# Side-chain changes in a minibinder against a GyrI-like protein

The target was the GyrI-like domain-containing protein of *Aliiroseovarius* sp.

Target sequence: MVALPSPEFVDAPARCFVGLSDRFTKDTVGKIPALYERFFQAQFCPEHGLCGALFGISYNSAPEGFDYAVAVEVTGNGAVPEGACRIGTVAGRYAVFRHRGPVMEIPQLFEAIFNDWMPGAGVELAEGPVFECYPEDPDCDASDEAGMVMRYEIWVPVKG

Starting binder sequence: SAIEEFEKGFDEILERLNNGELTTEEAKEALEALMMDFYKKMGGNKRFAPAFRPTLKYFVAYN

The two are predicted to dock like this:
Amino acid sequence: MVALPSPEFVDAPARCFVGLSDRFTKDTVGKIPALYERFFQAQFCPEHGLCGALFGISYNSAPEGFDYAVAVEVTGNGAVPEGACRIGTVAGRYAVFRHRGPVMEIPQLFEAIFNDWMPGAGVELAEGPVFECYPEDPDCDASDEAGMVMRYEIWVPVKG
Amino acid sequence: SAIEEFEKGFDEILERLNNGELTTEEAKEALEALMMDFYKKMGGNKRFAPAFRPTLKYFVAYN
Repeated sequence: MVALPSPEFVDAPARCFVGLSDRFTKDTVGKIPALYERFFQAQFCPEHGLCGALFGISYNSAPEGFDYAVAVEVTGNGAVPEGACRIGTVAGRYAVFRHRGPVMEIPQLFEAIFNDWMPGAGVELAEGPVFECYPEDPDCDASDEAGMVMRYEIWVPVKG
Repeated sequence: SAIEEFEKGFDEILERLNNGELTTEEAKEALEALMMDFYKKMGGNKRFAPAFRPTLKYFVAYN
């Protein structure tokens, strides 16, 4: 079991993103890597885009499926590339889990947040997307197994 | 391609889970192994590492 870092509670404004999004179901979540490939092949550089981080945004979750976007943040209205979409997050309070570790630990961190931490801390999920931030890691070691380590943040909207 | 091989392997794991050949835990372990194989075939390209989280999380959540 991966040790969950203590979250930072942050009040954030509504944020805007431009990226590629699709709806995924239990039968099609295996196609998410292809969404990332399309995003990188497109060499996304939207108007007013912010450098330095990549975002994964989960939204419109329902029993049968969810929307997922790979995106960059933008600071204003601008042209949206053909085939791309604008995704917004909600203003409010977030529990932000910041971690640096093996990428295969990320799903375990999500399990710990929603199944263990949230019930144990008495914190309720608020409306709005759950999103991940993958900032550029200047200390990233490009050699061998260190290439599997990433710095990332998990932003969970919470009530109160 | 590595993407096509991953998608084929995912569909095979899902079929075996749905047919009762695998438990949910066995399917999760198989998917984790498939993800590592994909990463190696992509030459350790970190750009694809973020995809592991939504694929695995929602596979577990929906199955």

Every structure and binding effect described here was predicted by computation, not measured.

## 1. L14F

L14, in the binder's first helix, lay against target D27. With phenylalanine there, computed binding stayed about level with the starting design. The ring also reached target K26, apparently to little benefit, and the change was not kept.

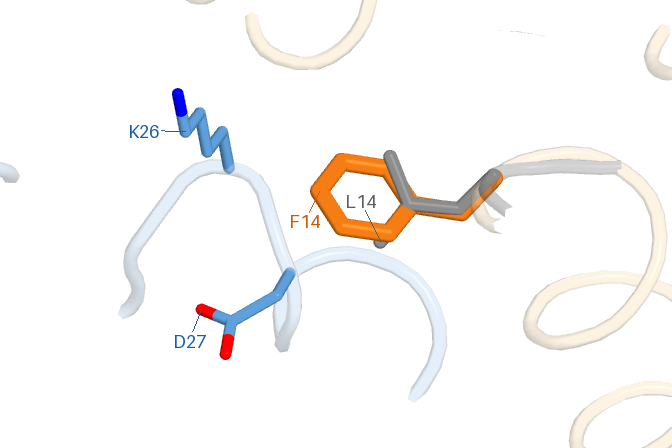
L14F beside target K26 and D27, with the old side chain gray, the new one orange and target residues blue. In every panel, a dashed line is a polar contact in that particular model; the text goes by what most predictions agree on, which may be fewer bonds.

## 2. R47K

R47, in the third helix, rested on target F40. The lysine mutant was a comparable predicted binder and was set aside. Lysine still touched F40, suggesting that either long, basic side chain could serve.

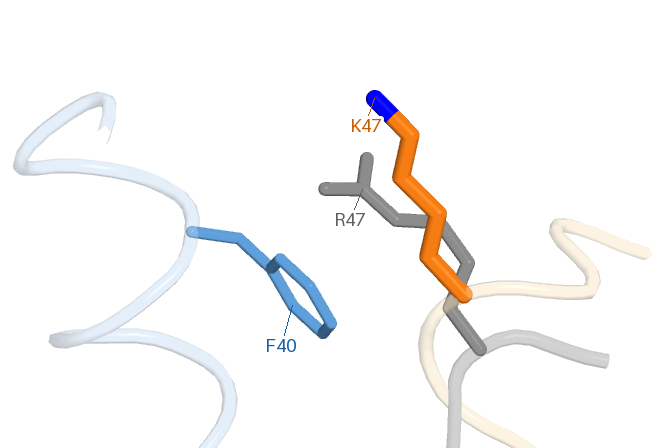
R47K next to target F40.

## 3. M35W

M35, in the second helix, touched target M104. Tryptophan left the prediction essentially unchanged, and methionine stayed. The indole met target P33 and M148 instead, while binder K46 and Y62 lost hydrogen bonds to the target backbone, so gains and losses may have cancelled.

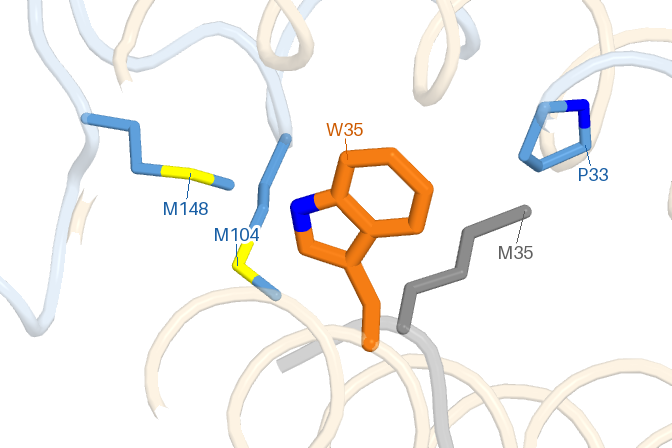
M35W among target P33, M104 and M148.

## 4. Y39F

Y39, also in the second helix, leaned on target M148. Removing its hydroxyl had no clear effect on computed binding, and the change was dropped. Phenylalanine preserved the contact, which probably depended on the ring.

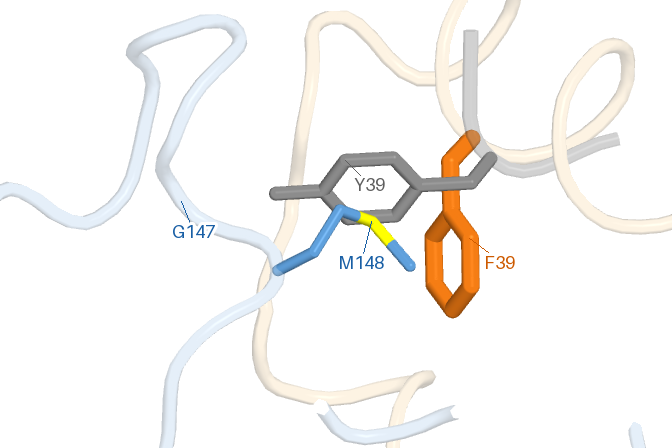
Y39F near target G147 and M148.

## 5. F48V

F48, in the third helix, covered target Y36 and E37. The valine mutant came out about even in the prediction and was not adopted. Valine only grazed E37, while binder K46 gained a contact with target A142. The ring's packing appeared dispensable or easily compensated.

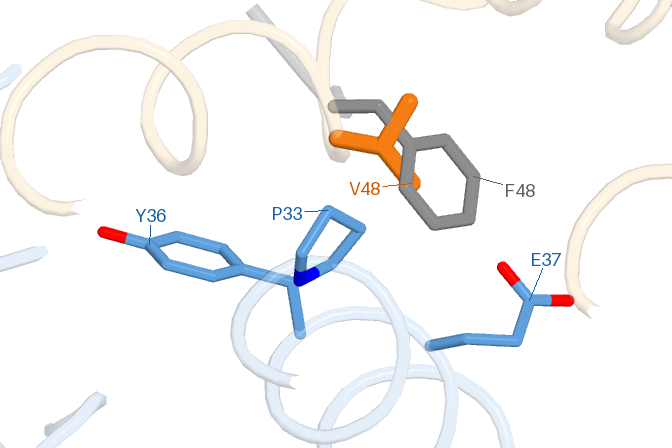
F48V facing target P33, Y36 and E37.

## 6. E7L

E7, in the first helix, formed a salt bridge with target K31. Leucine was predicted to destabilize the complex, so glutamate remained. Leucine touched K31 but could not pair with its charge, the likeliest cause of the decline. Binder F48 and F52 also shifted their contacts.

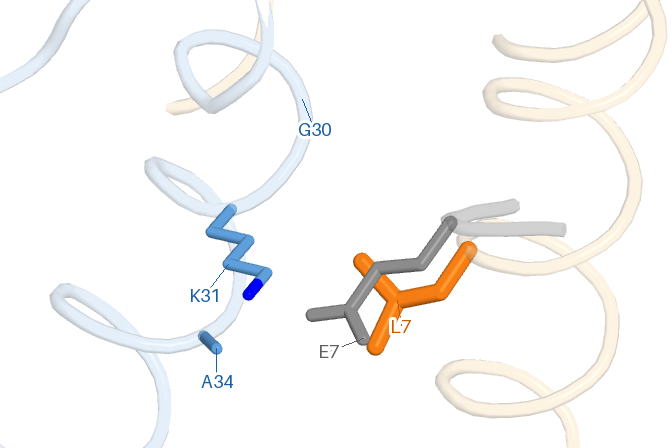
E7L alongside target G30, K31 and A34.

## 7. L14R

L14, the first-helix neighbor of target D27, was changed to arginine. Computed binding held roughly steady, and leucine was retained. Arginine made a salt bridge with D27 and touched target K26. The similar showing of leucine, phenylalanine and arginine suggested a position that contributed little.

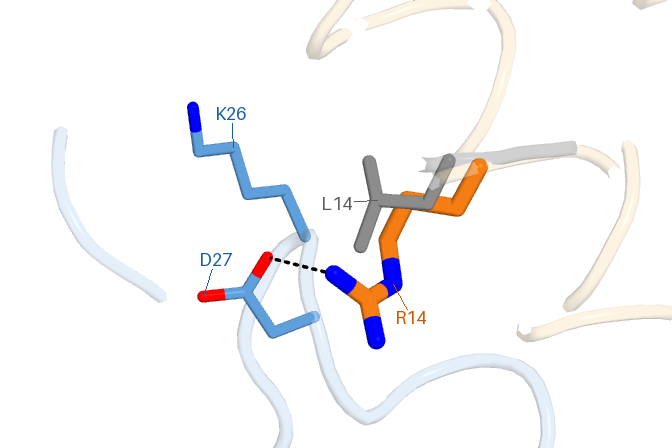
L14R with target K26 and D27.

## 8. A51M

A51, in the third helix, sat against target P33 and Y36. The methionine mutant was about as good a predicted binder as the current lead and did not replace it. The longer chain found no new partners, which may explain why its bulk brought no gain.

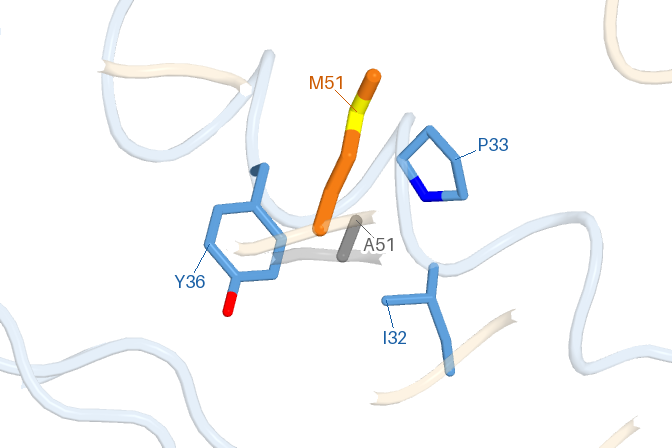
A51M beside target I32, P33 and Y36.

## 9. T55V

T55, in the third helix, hydrogen-bonded to the backbone of target V29. With valine, computed binding went up, and this mutant became the current lead. Valine gave up the hydrogen bond and packed against target I32. It resembles threonine in shape, with a methyl in place of the hydroxyl, and probably suited this largely nonpolar patch better.

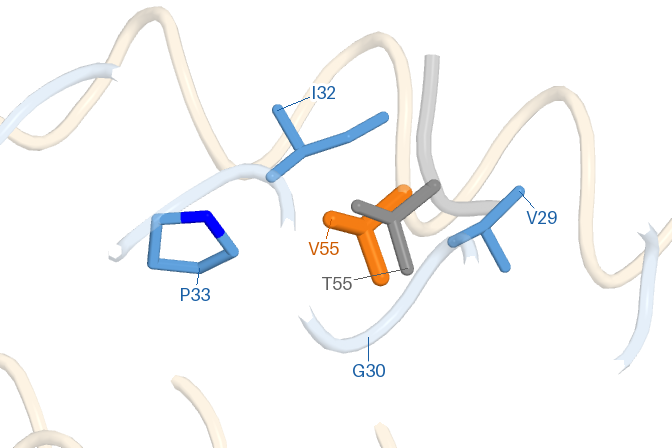
T55V among target V29, G30, I32 and P33.

## 10. F52N

In the current lead, F52 of the third helix contacted target M104 and M148. The asparagine mutant was a poorer predicted binder and was discarded. Asparagine found no lasting partner, and nearby contacts rearranged. A small polar amide presumably could not replace an aromatic ring against the methionines.

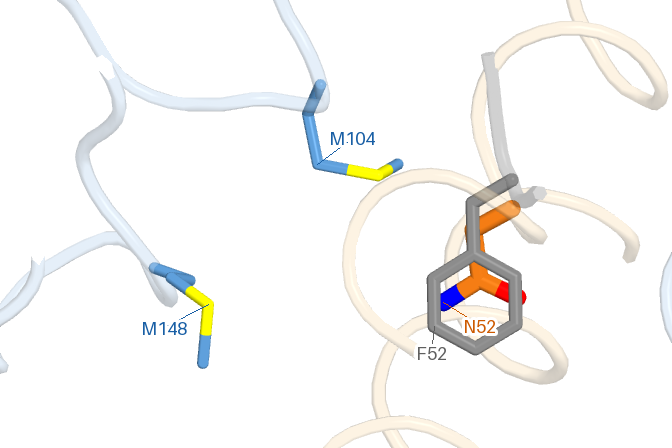
F52N near target M104 and M148.

## 11. R53Q

R53, in the third helix, lay against target I106 and F110 and formed a salt bridge with target E132. Glutamine came out ahead in the prediction and joined T55V in the current lead. It still touched I106 and hydrogen-bonded to E132, while binder V55 and K57 gained contacts with target V29 and P107, respectively. A shorter, neutral side chain may have fitted this partly hydrophobic site more easily.

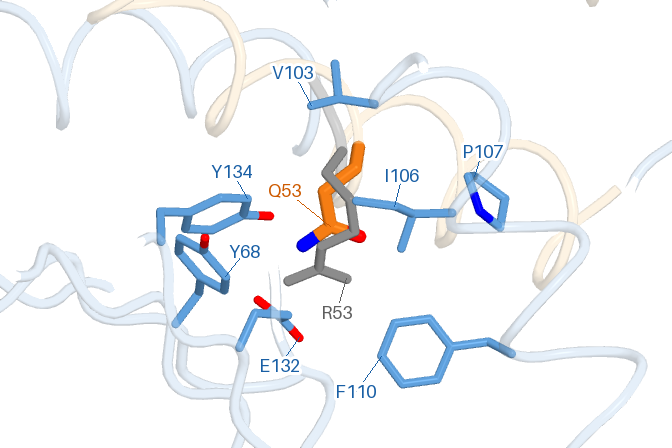
R53Q amid target I106, F110, E132 and their neighbors.

## 12. Y62L

Y62, near the end of the third helix, touched target K26 and F66. Leucine made little difference to computed binding and was not carried forward. It held both partners and added target T25, so an aromatic ring seemed unnecessary here.

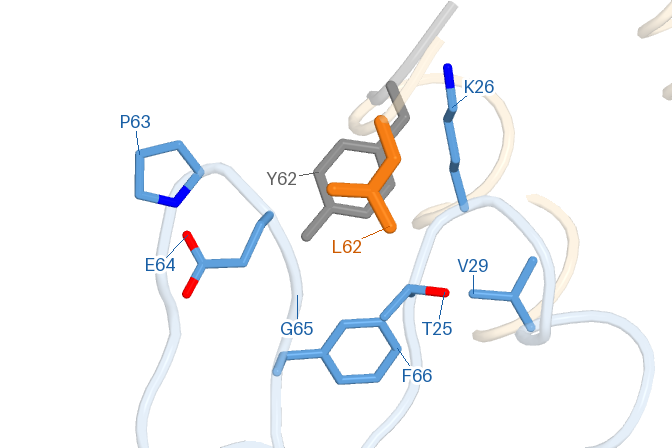
Y62L with target residues including T25, K26 and F66.

## 13. G43F

G43, in the loop between the second and third helices, had no persistent contact with the target. With phenylalanine, computed binding went down, and glycine stayed. The ring found no partner either, and binder L56 lost touch with target M104. Direct contacts did not explain the decline; the loop may have needed glycine's small size or backbone freedom.

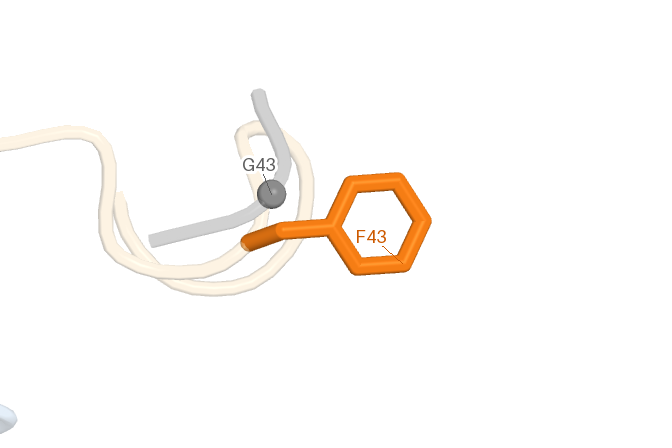
G43F in the binder's loop, with no target residue near enough to show.

## 14. F10Y

F10, in the first helix, rested on target V29 and G30. The tyrosine mutant roughly matched the current lead in the prediction and was passed over. It preserved that packing and added a hydrogen bond to the backbone of target K26, which perhaps only repaid the cost of taking the hydroxyl out of water.

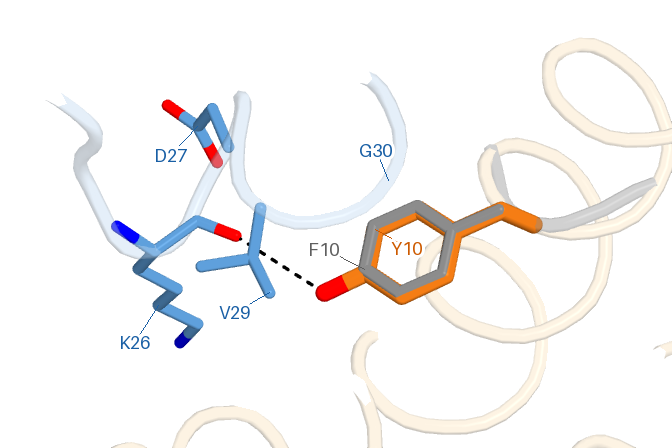
F10Y beside target K26, D27, V29 and G30.

## 15. P54E

P54, within the third helix, contacted target I32 and Y68. Glutamate was predicted to stabilize the complex and was added to the current lead. It kept both partners but lay near the like charge of target E132, which lost its hydrogen bond to binder Q53. These contacts did not explain the gain. Removing proline may have let the helix settle differently, consistent with new contacts from binder F48 and F52 to target P33, and from binder A51 to I32.

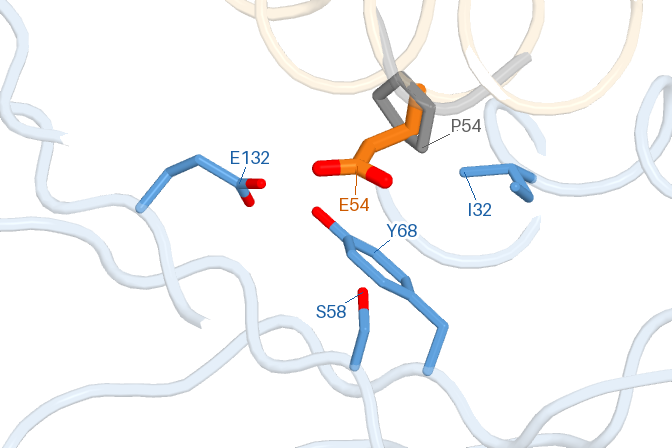
P54E among target I32, S58, Y68 and E132.

## 16. D11S

D11, in the first helix, only brushed target D27. Serine was about neutral for computed binding and was not retained. It made no regular contact with the target, and any repulsion between the aspartates had probably been minor.

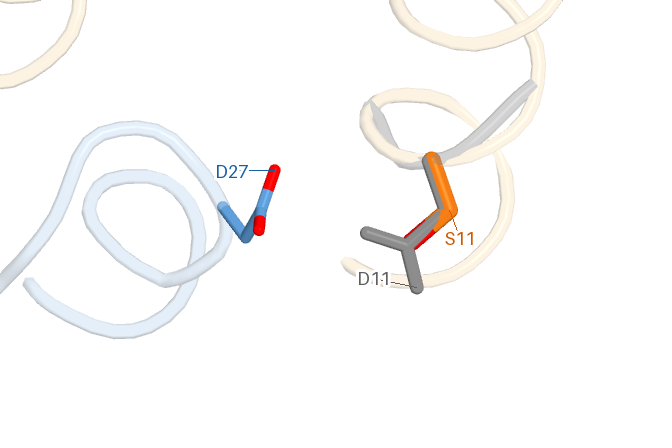
D11S near target D27.

## 17. K57R

K57, in the third helix, lay along target P107 and F110 and formed a salt bridge with target E132. The arginine mutant was a similar predicted binder, so lysine remained. Arginine reproduced these interactions, suggesting that a long chain with a positive tip was sufficient.

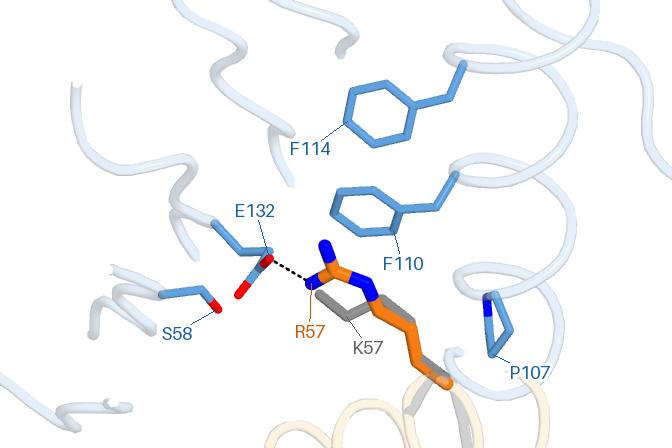
K57R with target residues including P107, F110 and E132.

## 18. Q53S

In the current lead, Q53 of the third helix touched target V103 and I106 and hydrogen-bonded to target Y134. Serine came out about level in the prediction, and glutamine was kept. Serine contacted only I106. The earlier gain at this position thus seemed to owe more to removing arginine than to any hydrogen bond from glutamine.

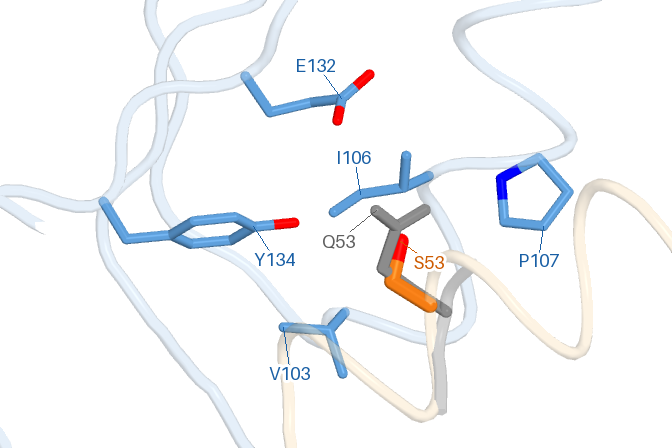
Q53S amid target V103, I106, P107, E132 and Y134.

## 19. L56M

L56, in the third helix, packed against target M104 and P107. Methionine left computed binding much as it was and was not adopted. It reached the same partners, as might be expected of a similarly sized hydrophobic residue, although binder E32 and M36 lost contact with M104.

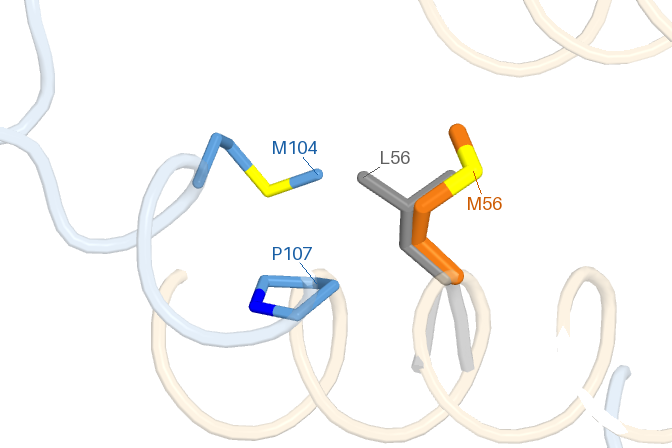
L56M next to target M104 and P107.

## The resulting design

The best design combined T55V, R53Q and P54E, all in the third helix. It was a far better predicted binder than the starting design, and its interface was modelled with confidence.

Final binder sequence: SAIEEFEKGFDEILERLNNGELTTEEAKEALEALMMDFYKKMGGNKRFAPAFQEVLKYFVAYN

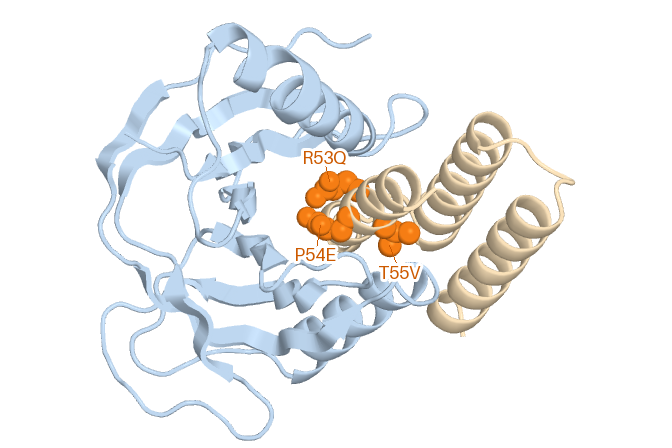
The final complex, with the target pale blue, the binder pale orange and the changed side chains as orange spheres.

## What the predictions favored

The binder's third helix carried most of the modelled interface. The predictions favored nonpolar valine at position 55, facing the target stretch from V29 to P33, and a large hydrophobic ring at 52, near target P33 and M148. At 53 they preferred a neutral polar residue to arginine, with serine doing about as well as glutamine. At 54 they preferred glutamate to proline, possibly for the sake of the backbone. In the first helix, they favored an acidic residue at 7 to pair with target K31.

Either lysine or arginine served at binder positions 47 and 57, and positions 10, 35, 39, 48, 51, 56 and 62 accepted the hydrophobic or aromatic alternatives tried. Extra polar bonds from 10 or 14 brought no predicted advantage. The changes to avoid were losing the charge at 7, putting a small polar residue at 52, and replacing the loop glycine at 43 with a bulky side chain.